The target is a segment of a protein kinase domain-containing protein from the fungus Gigaspora rosea.

Target sequence: MMVFESSYKKDKSNGKCASCDRYNTSPAWCLTCDPYKTTQGWASGNKDIDDCVKEFQLKASNYEDVIEWIPFNKLENVQKIGEGGFGSVFSAVWLDGKRIASGEYKSRTPSYVVALKTLPGSQKNFLREVS

The site centers on two target strands, E68 to I70 and Y112 to T118, whose backbones offer hydrogen bonds to a partner. Flanking them are two largely hydrophobic target patches, one around F86 and V89 and the other around I49, C52 and F56.

The starting design is a 71-residue minibinder with two helices and two strands.

Starting sequence: METELEKELKFILKAFKEYLKEKGIDEKDKGSIAISMDKDGNLLIAVAAPYEDYEEAVEILKRIVEVLKKQ

Predicted structure:
């Protein structure tokens, strides 16, 4: 019987959760504990927006899939690059950058170029339910 | 019930996944989605697609716009 160290090591290579002490389910990510932690420490100033974003955050399956709130002062060099019925699109630099995880380690990519898209139509009604 | 924000997020996620598939990008080299709001209260959805350098980042932004126009 052969023992395949790479397969066993792969499970341990994601690191351990400091909260529950179980092995992480993906690089630097504990599926049980970490989604809740991503809902903390930020606010848009609008509870309904925050609740919506948190619903997506609670469903994140890995560190890099977390949908984040970016305070507008963390976006620089905002320039329009397109527009139409879908809304407007801008390029910008996200100062904090996107999430990166590899093995048990996590970091960010500061000054990362992003596309920003407005909502189409009546933007002030983005929280209105469609029924 | 689905809000306009939820509908737009699902649309952008679908368009982004189609973009990654078109580029042949492995799922482990995923990008990110984020949300912001400008000074006037306009909600902004940020797409952080993977890129190697600034020129590629600009091309990715143009491709994202093209995908959005088709939907």

Its first strand pairs with target E68 and I70 through I35, and its second with target K117 and A115 through I45 and V47. All structures and outcomes here come from computation, not measurement. Each mutant is made from, and compared with, the best design so far, called the baseline. Residues belong to the binder unless marked as the target's.

## Mutant 1

A48->Q + A57->M is predicted to be harmless. On the second strand, glutamine keeps alanine's contacts with target K98 and Y112 and reaches target W94 and V114. On the second helix, methionine extends from target V113 to V114 and A115. Touching more surface brings no net advantage, and neither swap is kept.

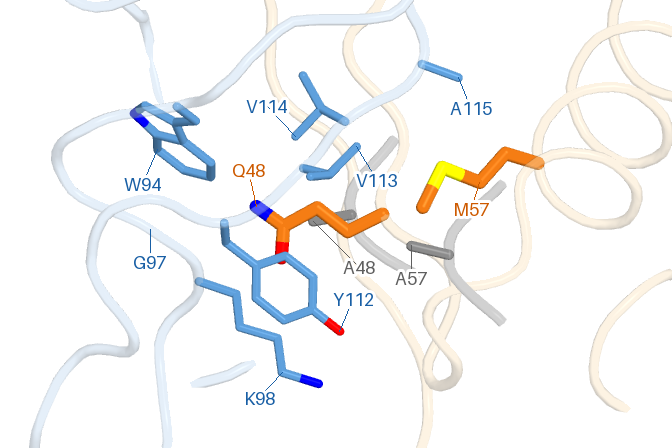
A48->Q + A57->M near target W94, K98 and Y112 to A115, with old side chains gray, new ones orange and target residues blue. Only one of the repeated predictions is pictured each time, with dashes for its possible hydrogen bonds; a bond that most other predictions lack is treated as absent in the text.

## Mutant 2

Y51->Q ranks level with the baseline. The loop tyrosine rests against target Y112 and V113 and hydrogen-bonds to the latter's backbone, whereas glutamine makes no lasting contact. The ring seems dispensable, perhaps because new contacts elsewhere compensate.

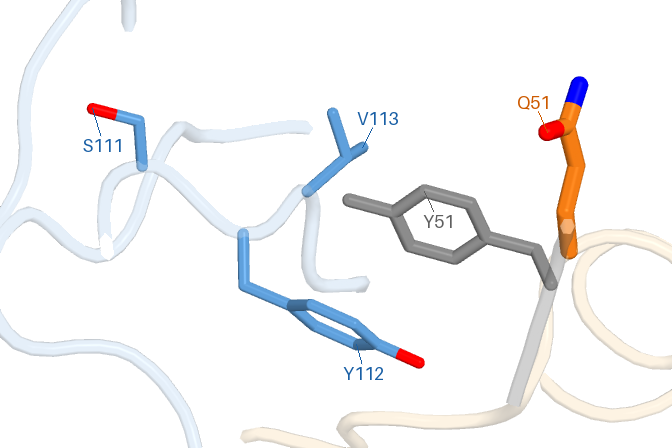
Y51->Q beside target S111, Y112 and V113.

## Mutant 3

Y51->L + L68->Y leaves the ranking about the same. Position 51 again lets go of the target, and position 68, late in the second helix, loses target F86 and K117. A new backbone hydrogen bond between L43 and target L119 may help offset this.

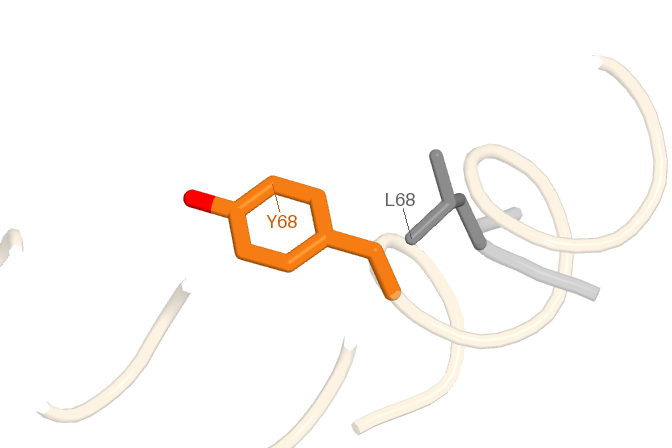
L68->Y, with the old binder overlaid on the new pose and no target residue near enough to draw.

## Mutant 4

L44->D is disfavored by the calculation. This second-strand leucine lies against target F72 and T118; aspartate only grazes target W69, and the binder sits differently. A charged group is probably a poor replacement for hydrocarbon beside a phenyl ring.

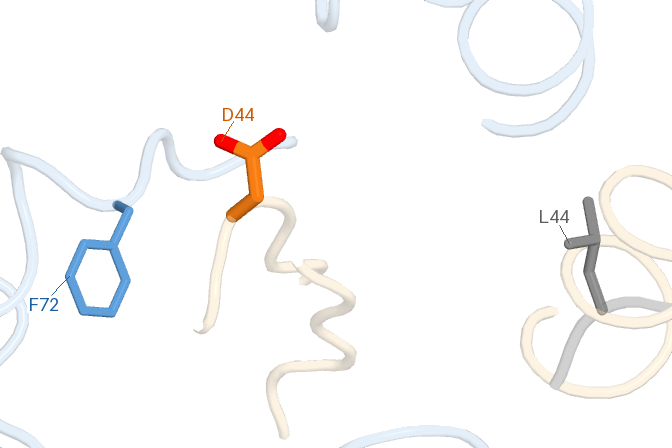
L44->D near target F72, with the old binder overlaid on the new pose.

## Mutant 5

L68->F gives a better predicted binder and becomes the baseline. Phenylalanine retains leucine's contacts with target F86 and K117 and adds target V89, suggesting that the ring fills this patch more fully. Nearby Q71 also engages target F86 and K117, while D29 forms a salt bridge with target K98. Tyrosine did not settle here in mutant 3, possibly because of its hydroxyl or the accompanying swap.

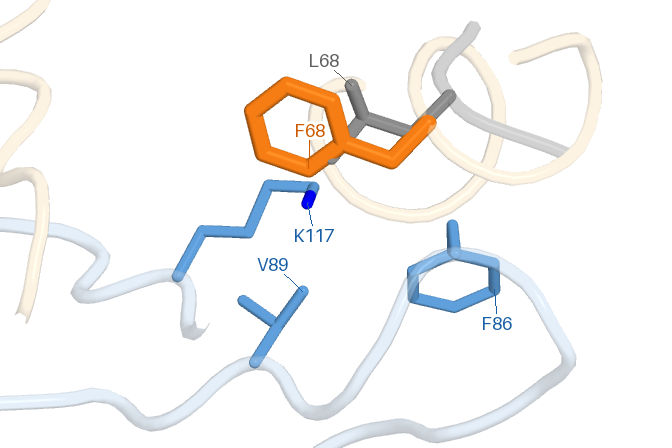
L68->F among target F86, V89 and K117.

## Mutant 6

L5->M + L61->I ranks worse. In the first helix, position 5 trades target C52 and a backbone hydrogen bond with target F126 for target I49, and neighboring N-terminal contacts disappear. In the second helix, position 61 keeps target A115 and gains K117, but loses target I81, S91 and V113. Either swap could be responsible.

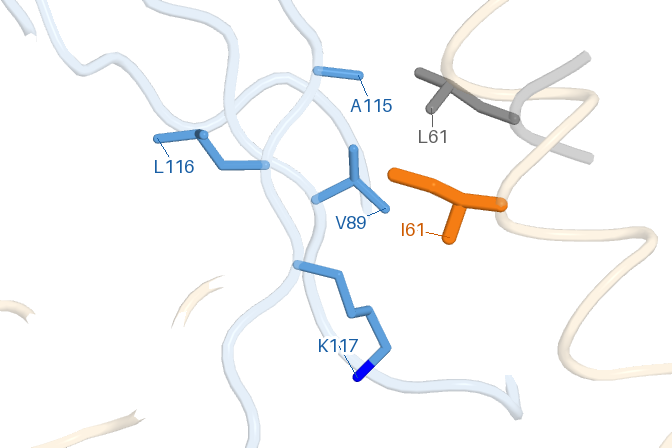
L61->I near target V89, A115 and K117, with the old binder overlaid on the new pose.

## Mutant 7

A34->G makes little difference to predicted binding. The first-strand alanine nestles against target E68, I70 and W94, while glycine only brushes the first two. Neighboring I33 gains a backbone hydrogen bond with target E68, which may make up for the missing methyl group.

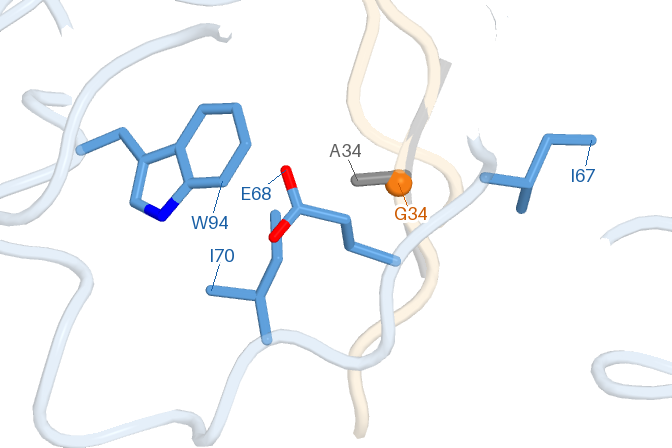
A34->G beside target E68, I70 and W94.

## Mutant 8

D38->W + V47->W is predicted to be harmless. On the first strand, W38 leans on target F72 as aspartate did. On the second, W47 keeps its backbone hydrogen bond with target A115 and adds packing there. The pose shifts, bringing the first helix to target E83 and F86 while N-terminal contacts are lost. The baseline stands.

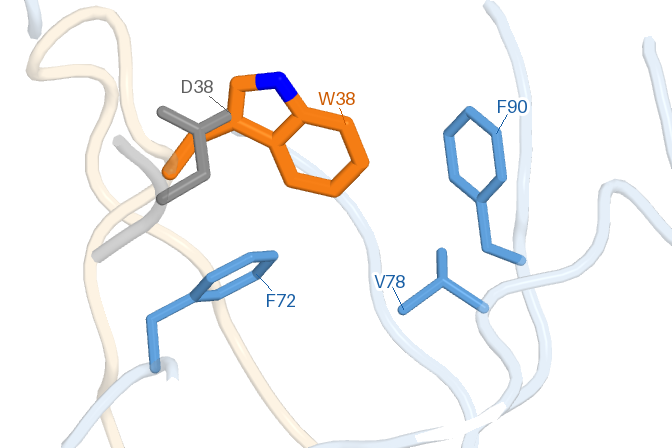
D38->W near target F72, V78 and F90.

## Mutant 9

With I60->K, the binder is about as likely to bind, by the model. Neither side chain at this second-helix position holds a contact with the target, which fits the neutral result. The swap is not adopted here.

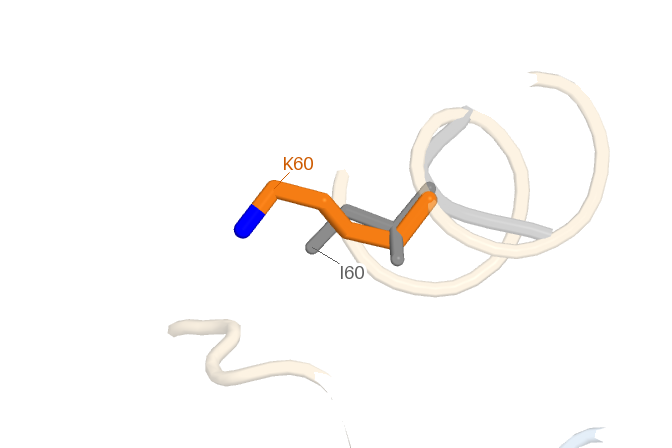
I60->K, with no target residue near enough to draw.

## Mutant 10

F68->M is predicted to be harmful. Methionine keeps none of the ring's contacts with target F86, V89 and K117, and the binder shifts. Hydrophobicity alone seems insufficient: a flexible chain may fit this patch less well than a rigid phenyl ring.

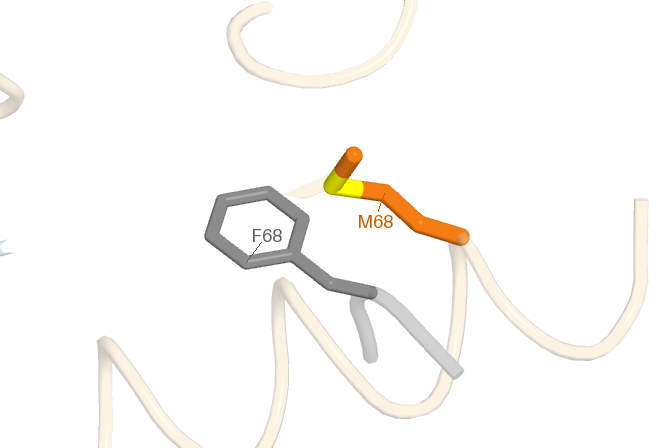
F68->M, with the old binder overlaid on the new pose and no target residue within drawing range.

## Mutant 11

E8->G ranks far worse. The first-helix glutamate forms a salt bridge with target K117 and lies against target L119 and P120; glycine does neither. Glycine also tends to destabilize helices, so the cost may come from the binder's fold as well as its interface.

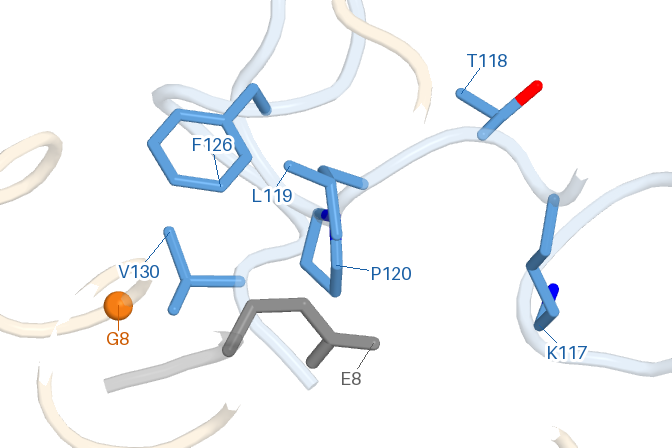
E8->G near target K117, L119 and P120.

## Mutant 12

E8->D + A48->P is neither favored nor disfavored. Aspartate also loses the contacts of position 8, while proline keeps target Y112 but not K98, in a shifted pose. The lost salt bridge alone therefore may not explain mutant 11, although the second swap clouds the comparison.

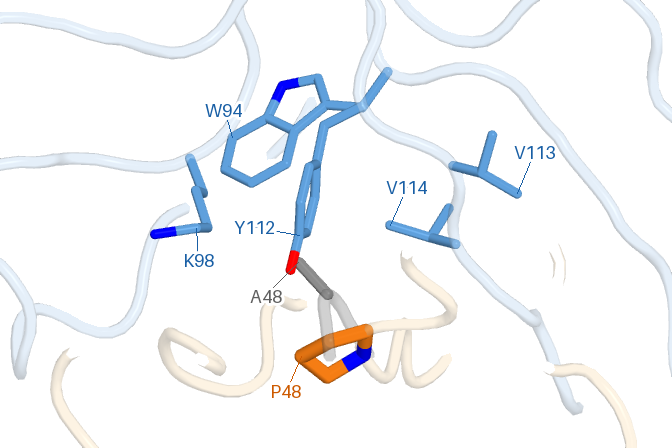
A48->P near target W94, K98 and Y112.

## Mutant 13

A34->L makes a much poorer predicted binder. Leucine still meets target I70 and W94 but loses target E68, and the pose moves. Since glycine is tolerated, a plausible reading is that bulk fits badly where these strands pair.

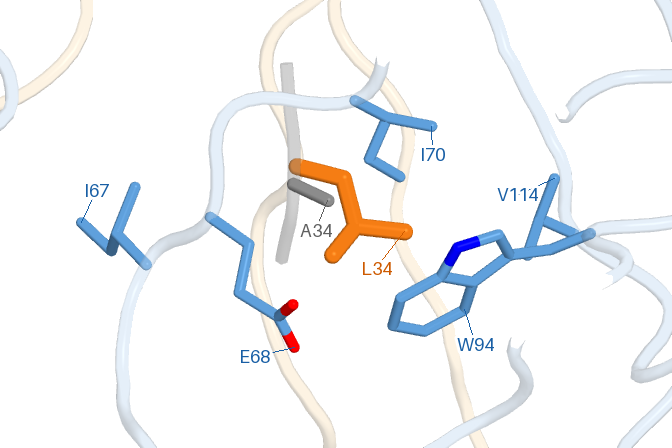
A34->L among target E68, I70 and W94.

## Mutant 14

D38->L is strongly disfavored. Leucine touches target F72 just as aspartate does, while contacts elsewhere are both gained and lost. The contacts do not explain so large a drop, and tryptophan was tolerated here in mutant 8, so charge is not clearly required.

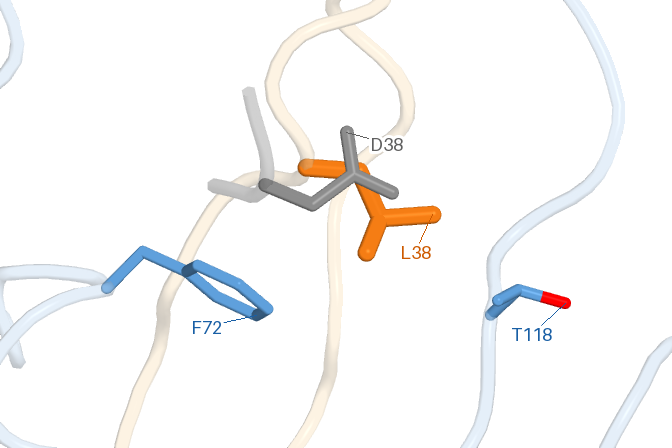
D38->L beside target F72 and T118.

## Mutant 15

P50->M is less likely to bind, by the model. Both residues merely skim target Y112, yet the pose shifts and N-terminal contacts are lost. Proline may matter by restraining the loop after the second strand.

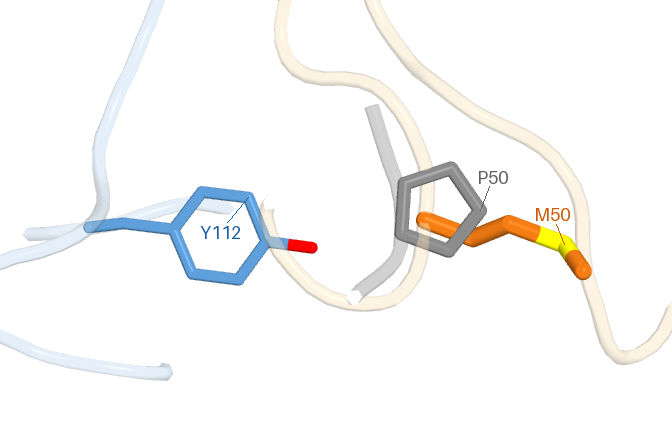
P50->M next to target Y112.

## Mutant 16

E22->K + I60->K is predicted to be helpful, and both swaps join F68 in the baseline. Position 22, in the first helix, has no stable target contact before or after, while K60 now reaches target I67.

The helices change partners in the shifted pose. The first now covers target F86 and V89, and the second lies along target I49, C52 and F56. Because I60->K alone was neutral, K22 appears to contribute, alone or together with K60. Its charge reversal might favor this arrangement, but no direct contact shows how.

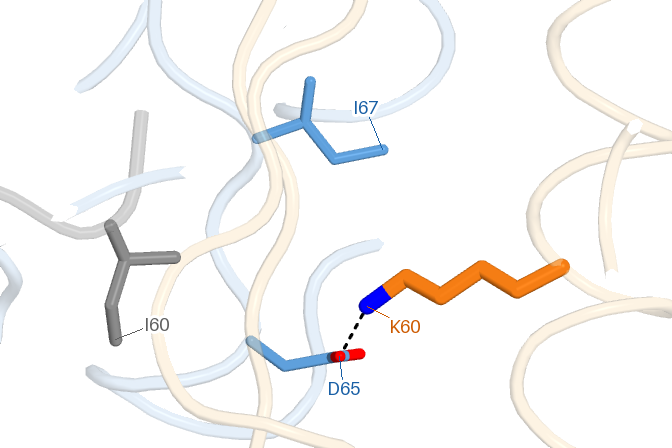
I60->K near target D65 and I67, with the old binder overlaid on the new pose.

## Mutant 17

A34->F ranks worse than the new baseline. The ring keeps target E68 and I70 and adds W94, but K60 parts from target I67, and D29 from target I100. As with leucine, a large side chain here seems to disturb the wider fit.

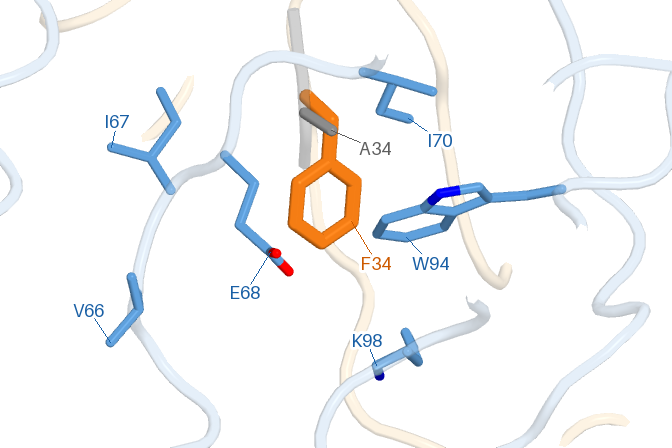
A34->F among target I67, E68, I70 and W94.

## Mutant 18

E27->K + A49->G is predicted to be very harmful. Both positions lie in loops. E27 rests on target Y112, a contact that lysine loses, while position 49 goes from brushing target K98 and Y112 to brushing only Y112. Charge reversal and a looser backbone are both plausible causes, and this pair cannot separate them.

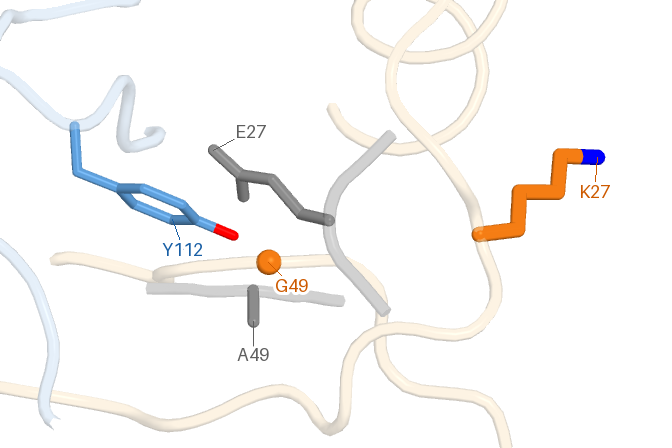
E27->K + A49->G near target Y112, with the old binder overlaid on the new pose.

## Mutant 19

A48->S + A49->G yields a poorer predicted binder. Serine hydrogen-bonds to target Y112 but gives up target W94 and K98, and D29 loses its own hydrogen bond to that tyrosine. G49 holds no contact. Its presence here and in mutant 18 casts suspicion on it, though it is never tested alone.

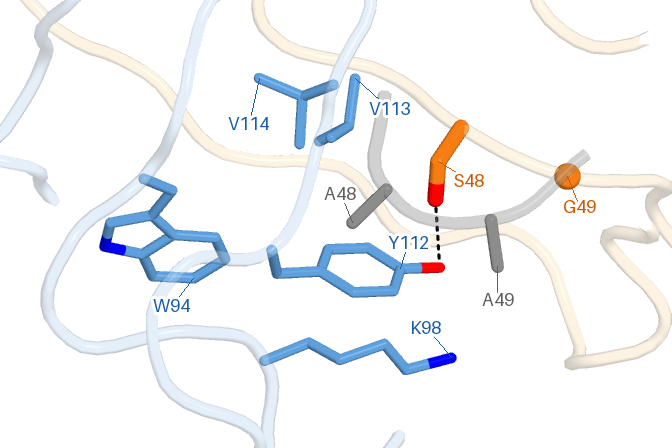
A48->S + A49->G near target W94, K98 and Y112.

## What the target wants

The best design is mutant 16, carrying E22->K + I60->K + L68->F. It ranks far better than the start, and its interface is predicted with confidence.

Final sequence: METELEKELKFILKAFKEYLKKKGIDEKDKGSIAISMDKDGNLLIAVAAPYEDYEEAVEKLKRIVEVFKKQ

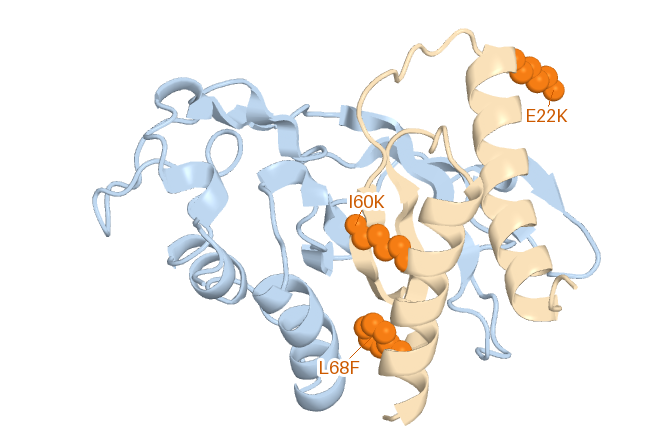
The final complex, with the target pale blue, the binder pale orange and side chains that differ from the start as orange spheres.

The predictions favor a binder that pairs with both target strands: I35 with target E68 and I70, and L43, I45 and V47 with target L119, K117 and A115. Along these strands they favor a small residue at 34 and a hydrophobic one at 44, against target F72.

They also favor nonpolar cover for both flanking patches. In the final model, F11, I12 and A15 gather around target V89, while I64, V67 and F68 meet target F56, C52 and I49. Phenylalanine is the preferred residue tried at 68, although those comparisons were made while it faced target F86. E8 supplies a salt bridge to target K117, and lysines at 22 and 60 are favored as a pair.

The calculations argue against bulk at 34, aspartate at 44, glycine at 8, leucine at 38 and methionine at 50 or 68. They also disfavor L5->M + L61->I and both pairs containing A49->G. Extra contacts alone, as at 48 and 57, do not reliably improve predicted binding.